# Side-chain edits in a minibinder against YciN

The target was the protein YciN from Gammaproteobacteria.

Target sequence: MFMGQEDTRKEATAEEILTLANKMIKNDYEYMDGMKAESVTQNGEVLVFKGEFFLDDDGLPTPKTNAVFNMFKKVTTVLSKHYKLKE

Starting binder sequence: SGRRRRHLLEQMVALLEPDSEDEREAYVAPGYNLLPIVLAYLRRRPGGVSRAQAREAIDRLAEVFAAAIGKKVPSAEERDELADLLLEAIEEN

Co-folded model of the target and the binder:
């Protein structure tokens, strides 16, 4: 018998998911001032967060861009297991 | 629109060899948002984007993606190929 394949995720609004995401971000040891999840969309089973990426004046990634990218990946990994975006 | 941008992202992620489909989706998701922003900046550059500038942009993007999944950046030859795809994606819009 297959186990653990049922969808046990809770439906939540974007506002609820963003509140959880930003709580995780602010409490993370790798938090840097200004990191914030500003919006979320659903791409398949994955929650995709958007926010400031802190590009340089030429529009290119900086070390802070990398930190935001890693933080959003971490938040995506955790929250996508437990929540799905309500219509 | 956005086919060349999506192709570039797919090629970059493929070169990083994610270990599973779930890993690929989780790691590529922020890239769906970061790459269009970078392309918008590059498209606004006066005089266009040279191959050297495209390569610099790829080097910076590859570092972000590789670090996010704990992999090595693609080889210099692979990054040259990605730079060509970036130039094509810039022209898409």
């Amino acid at each position: 018998m297959f186990m653990g394949q049922e969808d046990t995720r809770k439906e939540a609004t974007a506002e609820e998911i963003l509140t959880l995401a930003n709580k995780m971000i602010k409490n993370d040891y790798e938090y840097m001032d200004g990191m914030k999840a500003e919006s979320v969309t659903q791409n398949g089973e994955v929650l995709v967060f958007k926010g400031e990426f802190f590009l340089d004046d030429d529009g290119l990634p900086t070390p802070k861009t990398n930190a935001v990218f890693n933080m959003f990946k971490k938040v995506t990994t955790v929250l996508s297991k437990h929540y799905k975006l309500k219509e | 629109s956005g086919r060349r941008r999506r192709h570039l992202l797919e090629q970059m992620v493929a070169l990083l060899e994610p270990d599973s489909e779930d890993e690929r989706e989780a790691y590529v998701a922020p890239g769906y948002n970061l790459l269009p922003i970078v392309l918008a900046y590059l498209r606004r550059r006066p005089g266009g984007v040279s191959r050297a500038q495209a390569r610099e942009a790829i080097d910076r993007l590859a570092e972000v993606f590789a670090a996010a999944i704990g992999k090595k950046v693609p080889s210099a030859e692979e990054r040259d190929e990605l730079a060509d795809l970036l130039l094509e994606a810039i022209e898409e819009n």

Every structure and outcome described here is a computed prediction, not a laboratory measurement.

Candidate 1. In the model, Ile37→Gln with Ala67→Ser appeared to leave the binder far better at binding the target. Ile37, in the binder's second helix, had rested against target Phe53, whereas glutamine only grazed that ring and nearby Lys50, Gly51 and Leu55. In the third helix, the new serine hydroxyl formed a hydrogen bond with target Asn66. Elsewhere, binder Pro30 and Tyr32 gained contacts with target Lys73 and Val48, respectively, and binder Ala68 lost its backbone hydrogen bond to that lysine. Either polar residue could have supplied the benefit, and both were carried forward.

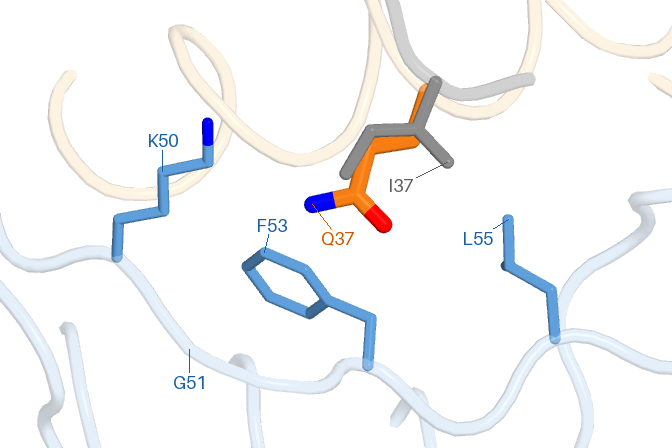
Ile37→Gln, with the old side chain in gray, the new one in orange, and target Lys50, Gly51, Phe53 and Leu55 in blue. These views use one predicted model apiece and draw its polar contacts as dashes; some don't hold up in repeat predictions, and the text doesn't count them.

Candidate 2. Per the model, Gln37→Met probably impaired recognition of the target. Methionine settled against target Phe53 and Leu55, which glutamine had only brushed, while binder Tyr32 lost contact with target Val48. Added hydrophobic contact thus brought no net benefit, suggesting that this position suited a polar side chain. Glutamine stayed.

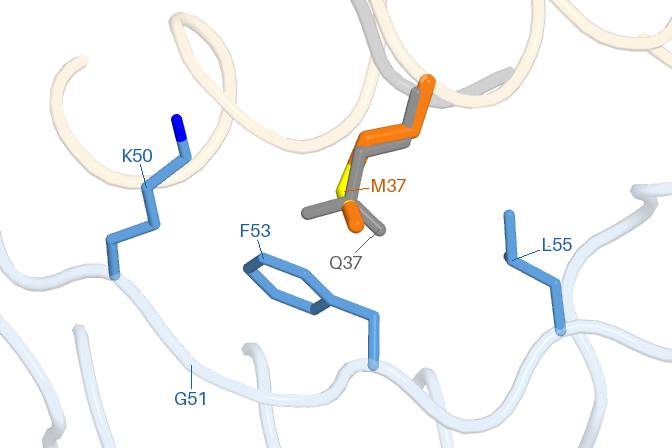
Gln37→Met beside target Lys50, Gly51, Phe53 and Leu55.

Candidate 3. Relative to the best design so far, Ala29→His with Leu34→Ile greatly weakened the predicted association. Both edits lay in the second helix. Histidine kept alanine's contact with target Thr76 and added Val46 and Val48. Leucine had spanned target Phe53, Thr65 and Phe69, but isoleucine, which branches closer to the backbone, reached only the two rings. Binder Tyr27 and Pro30 also parted from target Lys73. Either change of shape may have unsettled the helix's fit, and neither was kept.

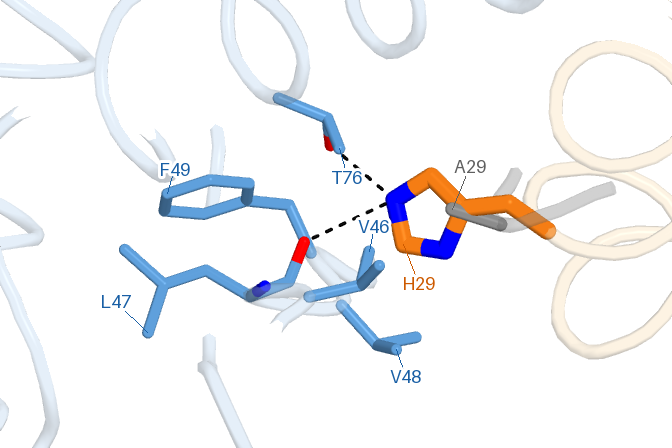
Ala29→His among target Val46, Leu47, Val48, Phe49 and Thr76.

Candidate 4. The pair Ala26→Gln and Arg60→Ile was a predicted regression from the best design so far. Glutamine hydrogen-bonded to target Thr77, which alanine had scarcely reached. Arg60, in the binder's third helix, had lain along target Leu60 and Pro61, forming a salt bridge with Asp56 and a hydrogen bond to the Pro61 backbone. Isoleucine preserved only the nonpolar contacts. That loss plausibly outweighed both the glutamine's bond and a new salt bridge from binder Arg45 to target Asp58, although the edits were not tested separately.

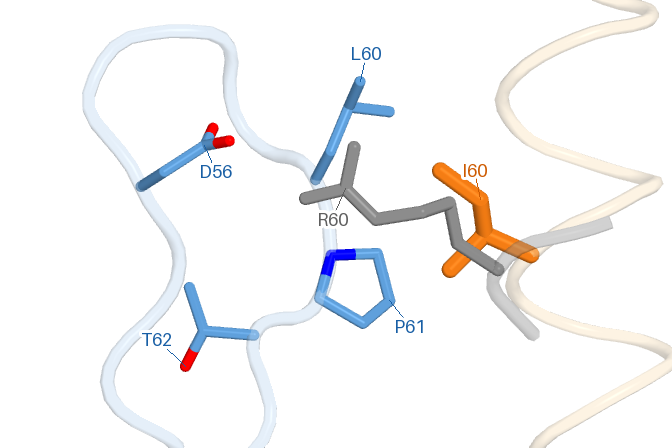
Arg60→Ile beside target Asp56, Leu60, Pro61 and Thr62.

Candidate 5. With Leu34→Phe and Gln37→Tyr introduced, the binder's predicted affinity fell sharply. The model could not place the binder reliably, so no new contacts were available to explain the result. Both original residues had bordered target Phe53, and two added aromatic rings may have crowded that surface.

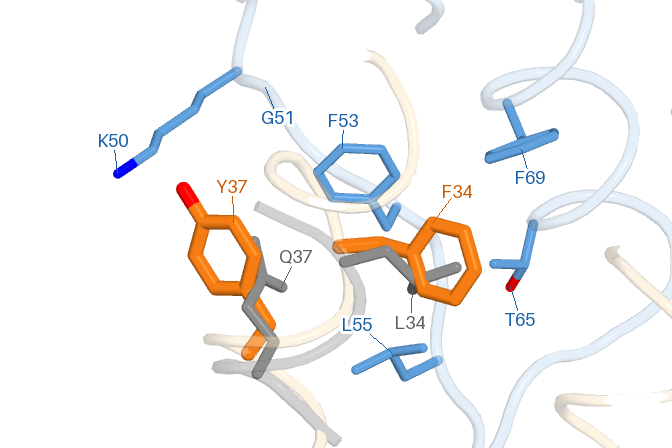
Leu34→Phe and Gln37→Tyr, with target residues including Phe53, Leu55, Thr65 and Phe69.

Candidate 6. Carrying Arg45→Gly and Arg60→Met, the binder was predicted to underperform the best design so far by a wide margin. Its loop residue Arg45 had hydrogen-bonded to the backbone of target Asp58, while Arg60 had paired with target Asp56. No dependable bound arrangement emerged for this candidate. Removing two positive charges that faced an acidic target loop was a plausible cause, though glycine may also have loosened the binder's own loop.

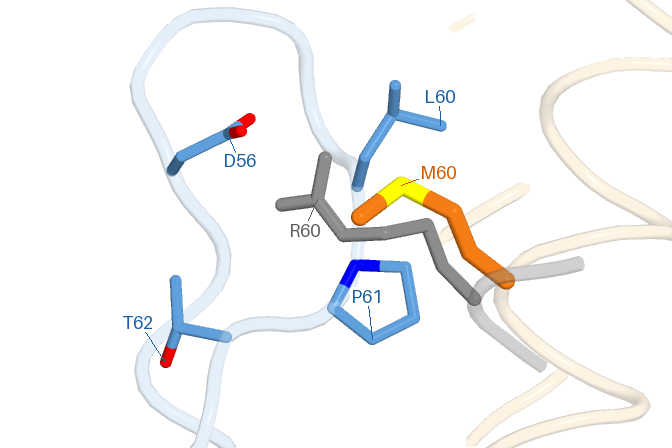
Arg60→Met, with target Asp56, Leu60, Pro61 and Thr62.

Candidate 7. In the model, Leu34→Tyr alone appeared to make the binder far worse at binding the target. Tyrosine retained leucine's contacts with target Phe53, Thr65 and Phe69 and extended to Pro61. However, binder Leu61 lost that same proline, and binder Glu56 lost target Leu60. The longer, polar-tipped side chain probably intruded where the third helix met the target loop. Leucine was retained.

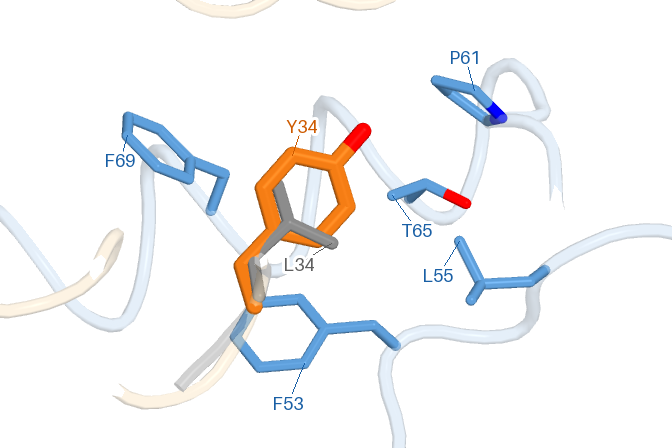
Leu34→Tyr among target Phe53, Leu55, Pro61, Thr65 and Phe69.

Candidate 8. Per the model, Tyr32→Gln probably left recognition of the target intact. Glutamine reproduced the hydrogen bond to target Asn43 and the contact with target Val48, giving up only tyrosine's close packing against the asparagine. An aromatic ring therefore seemed unnecessary at this second-helix position, but the edit offered no advantage and was not adopted.

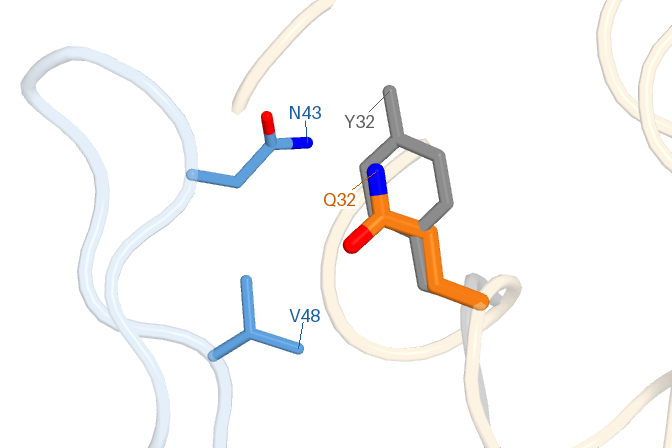
Tyr32→Gln beside target Asn43 and Val48.

Candidate 9. Compared with the best design so far, Leu61→Ile with Phe65→Val greatly weakened the modelled association. These third-helix residues still touched target Pro61 and Phe69, respectively, although binder Ser67 lost its hydrogen bond to target Asn66. The contacts scarcely explained so large a decline. Both replacements are β-branched and less favorable in helices, and valine is much smaller than phenylalanine, so the binder's own packing may have suffered.

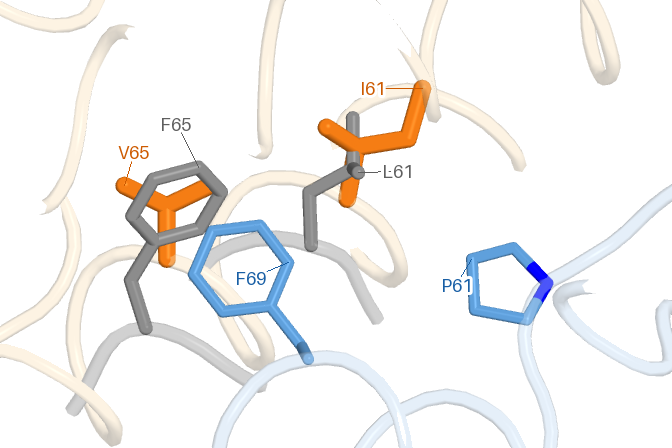
Leu61→Ile and Phe65→Val facing target Pro61 and Phe69.

Candidate 10. The single edit Tyr27→Leu was a large predicted improvement on the best design so far. Tyrosine, in the second helix, had leaned on target Lys73, whereas leucine engaged target Phe69. A compact aliphatic side chain probably fitted better into the cluster of nonpolar binder residues around that ring. Leu27 was carried forward alongside Gln37 and Ser67.

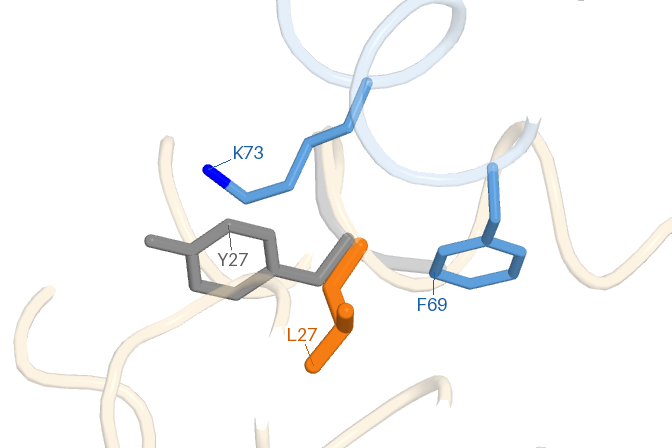
Tyr27→Leu beside target Phe69 and Lys73.

Candidate 11. With Leu27→Phe introduced, the computed affinity dropped steeply. Phenylalanine kept the contact with target Phe69 and added Lys73, but binder Ile69 lost its own contact with that lysine. Since tyrosine and phenylalanine both fared much worse than leucine, the likely difficulty was the bulky, flat ring they shared rather than tyrosine's hydroxyl.

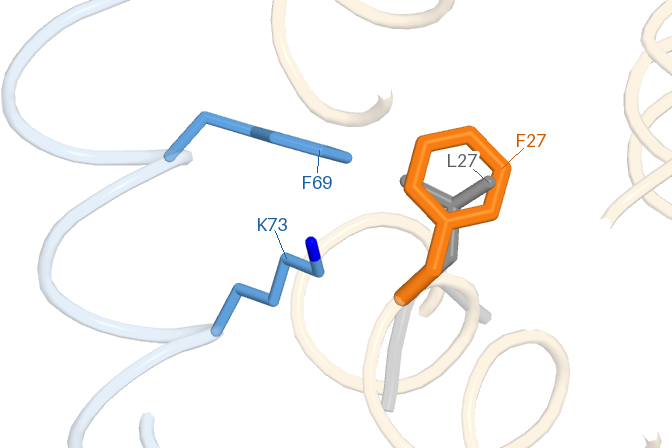
Leu27→Phe beside target Phe69 and Lys73.

Candidate 12. Assessed with Tyr32→Asp and Tyr41→Gly, the binder was predicted to fall far short of the best design so far. Aspartate gave up the contacts with target Asn43 and Val48. Tyr41, farther along the second helix, had covered target Leu55 and Gly59, whereas glycine merely skimmed Asp58 and Gly59. Binder Val64 also lost target Pro61. Glycine may have cost both buried surface and helix stability, but this pair alone could not establish which edit was responsible.

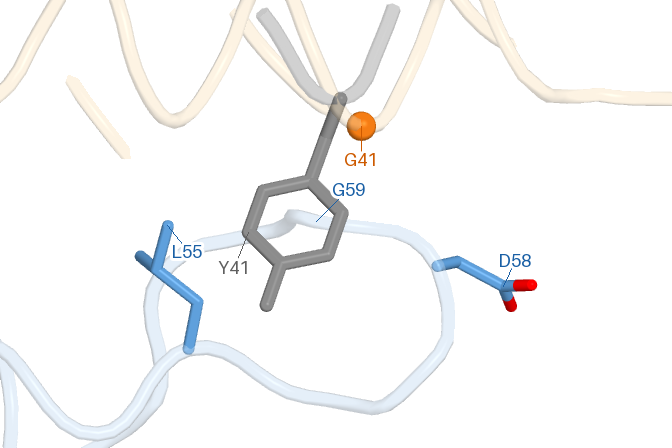
Tyr41→Gly near target Leu55, Asp58 and Gly59.

Candidate 13. In the model, Val38→Tyr with Arg60→Ser appeared to leave the binder much poorer at binding the target. From the second helix, tyrosine reached beyond valine's partner, target Leu55, to Gly59, Leu60 and Pro61. Serine still touched target Pro61 but lost arginine's salt bridge, backbone hydrogen bond and contact with target Leu60. The ring may have crowded the loop, and the decline was also consistent with the earlier pairs that removed Arg60.

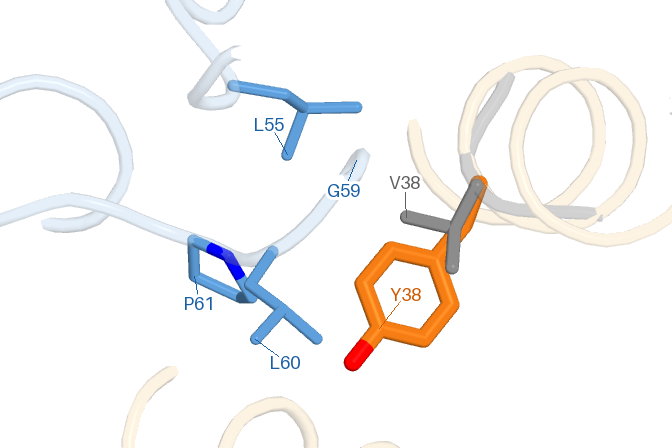
Val38→Tyr beside target Leu55, Gly59, Leu60 and Pro61.

Candidate 14. Per the model, Tyr32→Asp with Pro36→Glu probably enhanced recognition of the target. Aspartate again made no lasting contact, and glutamate lightly touched target Lys50, where proline had had no steady partner. Binder Gln37 gained a hydrogen bond to the backbone of target Gly51, while binder Asn33 lost one to that of Phe49. Removing proline may have relaxed the second helix, and negative charge may have suited the nearby lysine. Both edits were kept. The presence of Asp32 here pointed to Gly41 as the likelier liability in candidate 12.

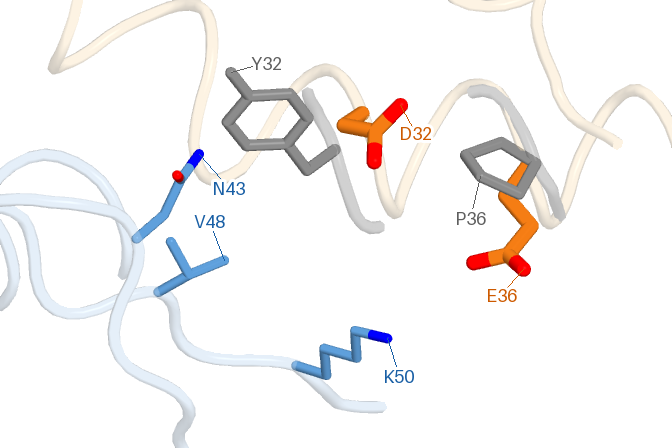
Tyr32→Asp and Pro36→Glu, with target Asn43, Val48 and Lys50.

Candidate 15. Relative to the best design so far, Ala26→Met with Glu56→Gln did not appreciably alter the predicted association. Methionine kept alanine's contact with target Lys73 and added Val46, Thr76 and Thr77. Glutamine rested on target Leu60 as glutamate had, so that contact apparently needed no charge. The broader interface brought no net gain, and neither edit was retained.

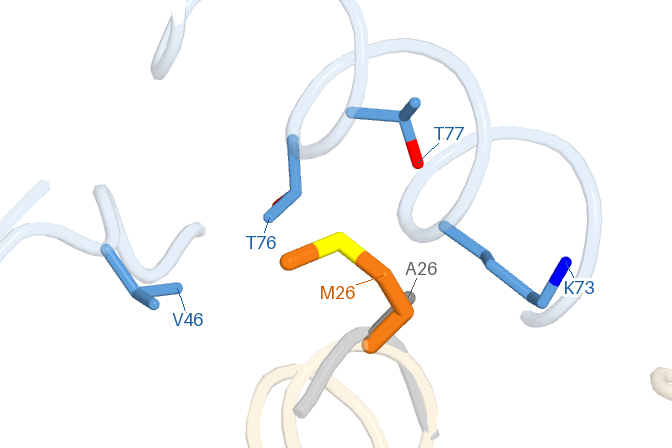
Ala26→Met among target Val46, Lys73, Thr76 and Thr77.

Candidate 16. The pair Leu42→Gln and Ser67→Arg gave essentially no predicted change from the best design so far. Leucine, in the second helix, had hardly reached the target, whereas glutamine hydrogen-bonded to the backbone of target Asp58 and Gly59. Arginine lost serine's hydrogen bond to target Asn66. Gain and loss may have cancelled, or both may have been minor. Neither edit was adopted.

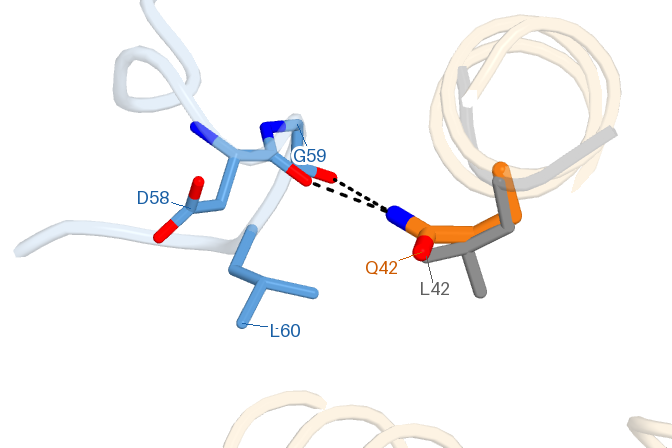
Leu42→Gln near target Asp58, Gly59 and Leu60.

The best design overall was candidate 14, which combined Tyr27→Leu, Tyr32→Asp, Pro36→Glu, Ile37→Gln and Ala67→Ser. It was predicted to bind far better than the starting design, and its interface was modelled with confidence.

Final binder sequence: SGRRRRHLLEQMVALLEPDSEDEREALVAPGDNLLEQVLAYLRRRPGGVSRAQAREAIDRLAEVFASAIGKKVPSAEERDELADLLLEAIEEN

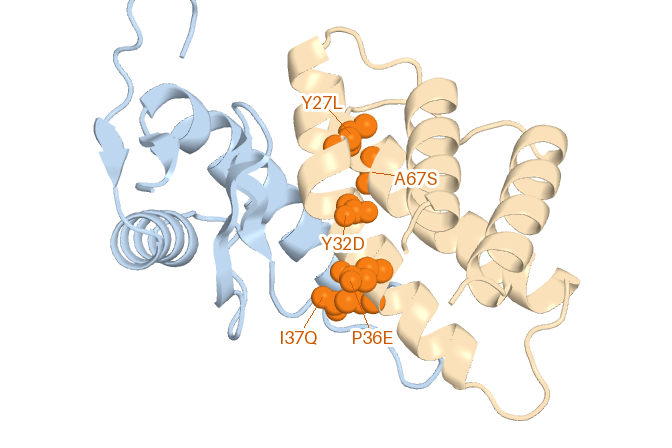
The final complex, with the target in pale blue, the binder in pale orange, and side chains that differ from the start as orange spheres.

The predictions favored a binder that fitted nonpolar side chains closely around target Phe53 and Phe69. The clearest preferences were for leucine at binder positions 27 and 34, with Pro30, Val64, Phe65 and Ala68 completing the cluster. Along the target loop from Leu55 to Pro61, they favored keeping binder Val38, Tyr41 and Leu61 for packing, and Arg60 for its salt bridge to target Asp56, although this evidence came from paired edits. Also in pairs, they favored polar Gln37 and Ser67, and acidic residues at binder positions 32 and 36 in place of tyrosine and proline.

The predictions disfavored aromatic rings at binder positions 27 and 34, methionine at 37, and combinations that removed Arg60, put glycine at 41 or placed β-branched residues at 61 and 65. Larger side chains that simply touched more of YciN repeatedly failed to improve predicted binding.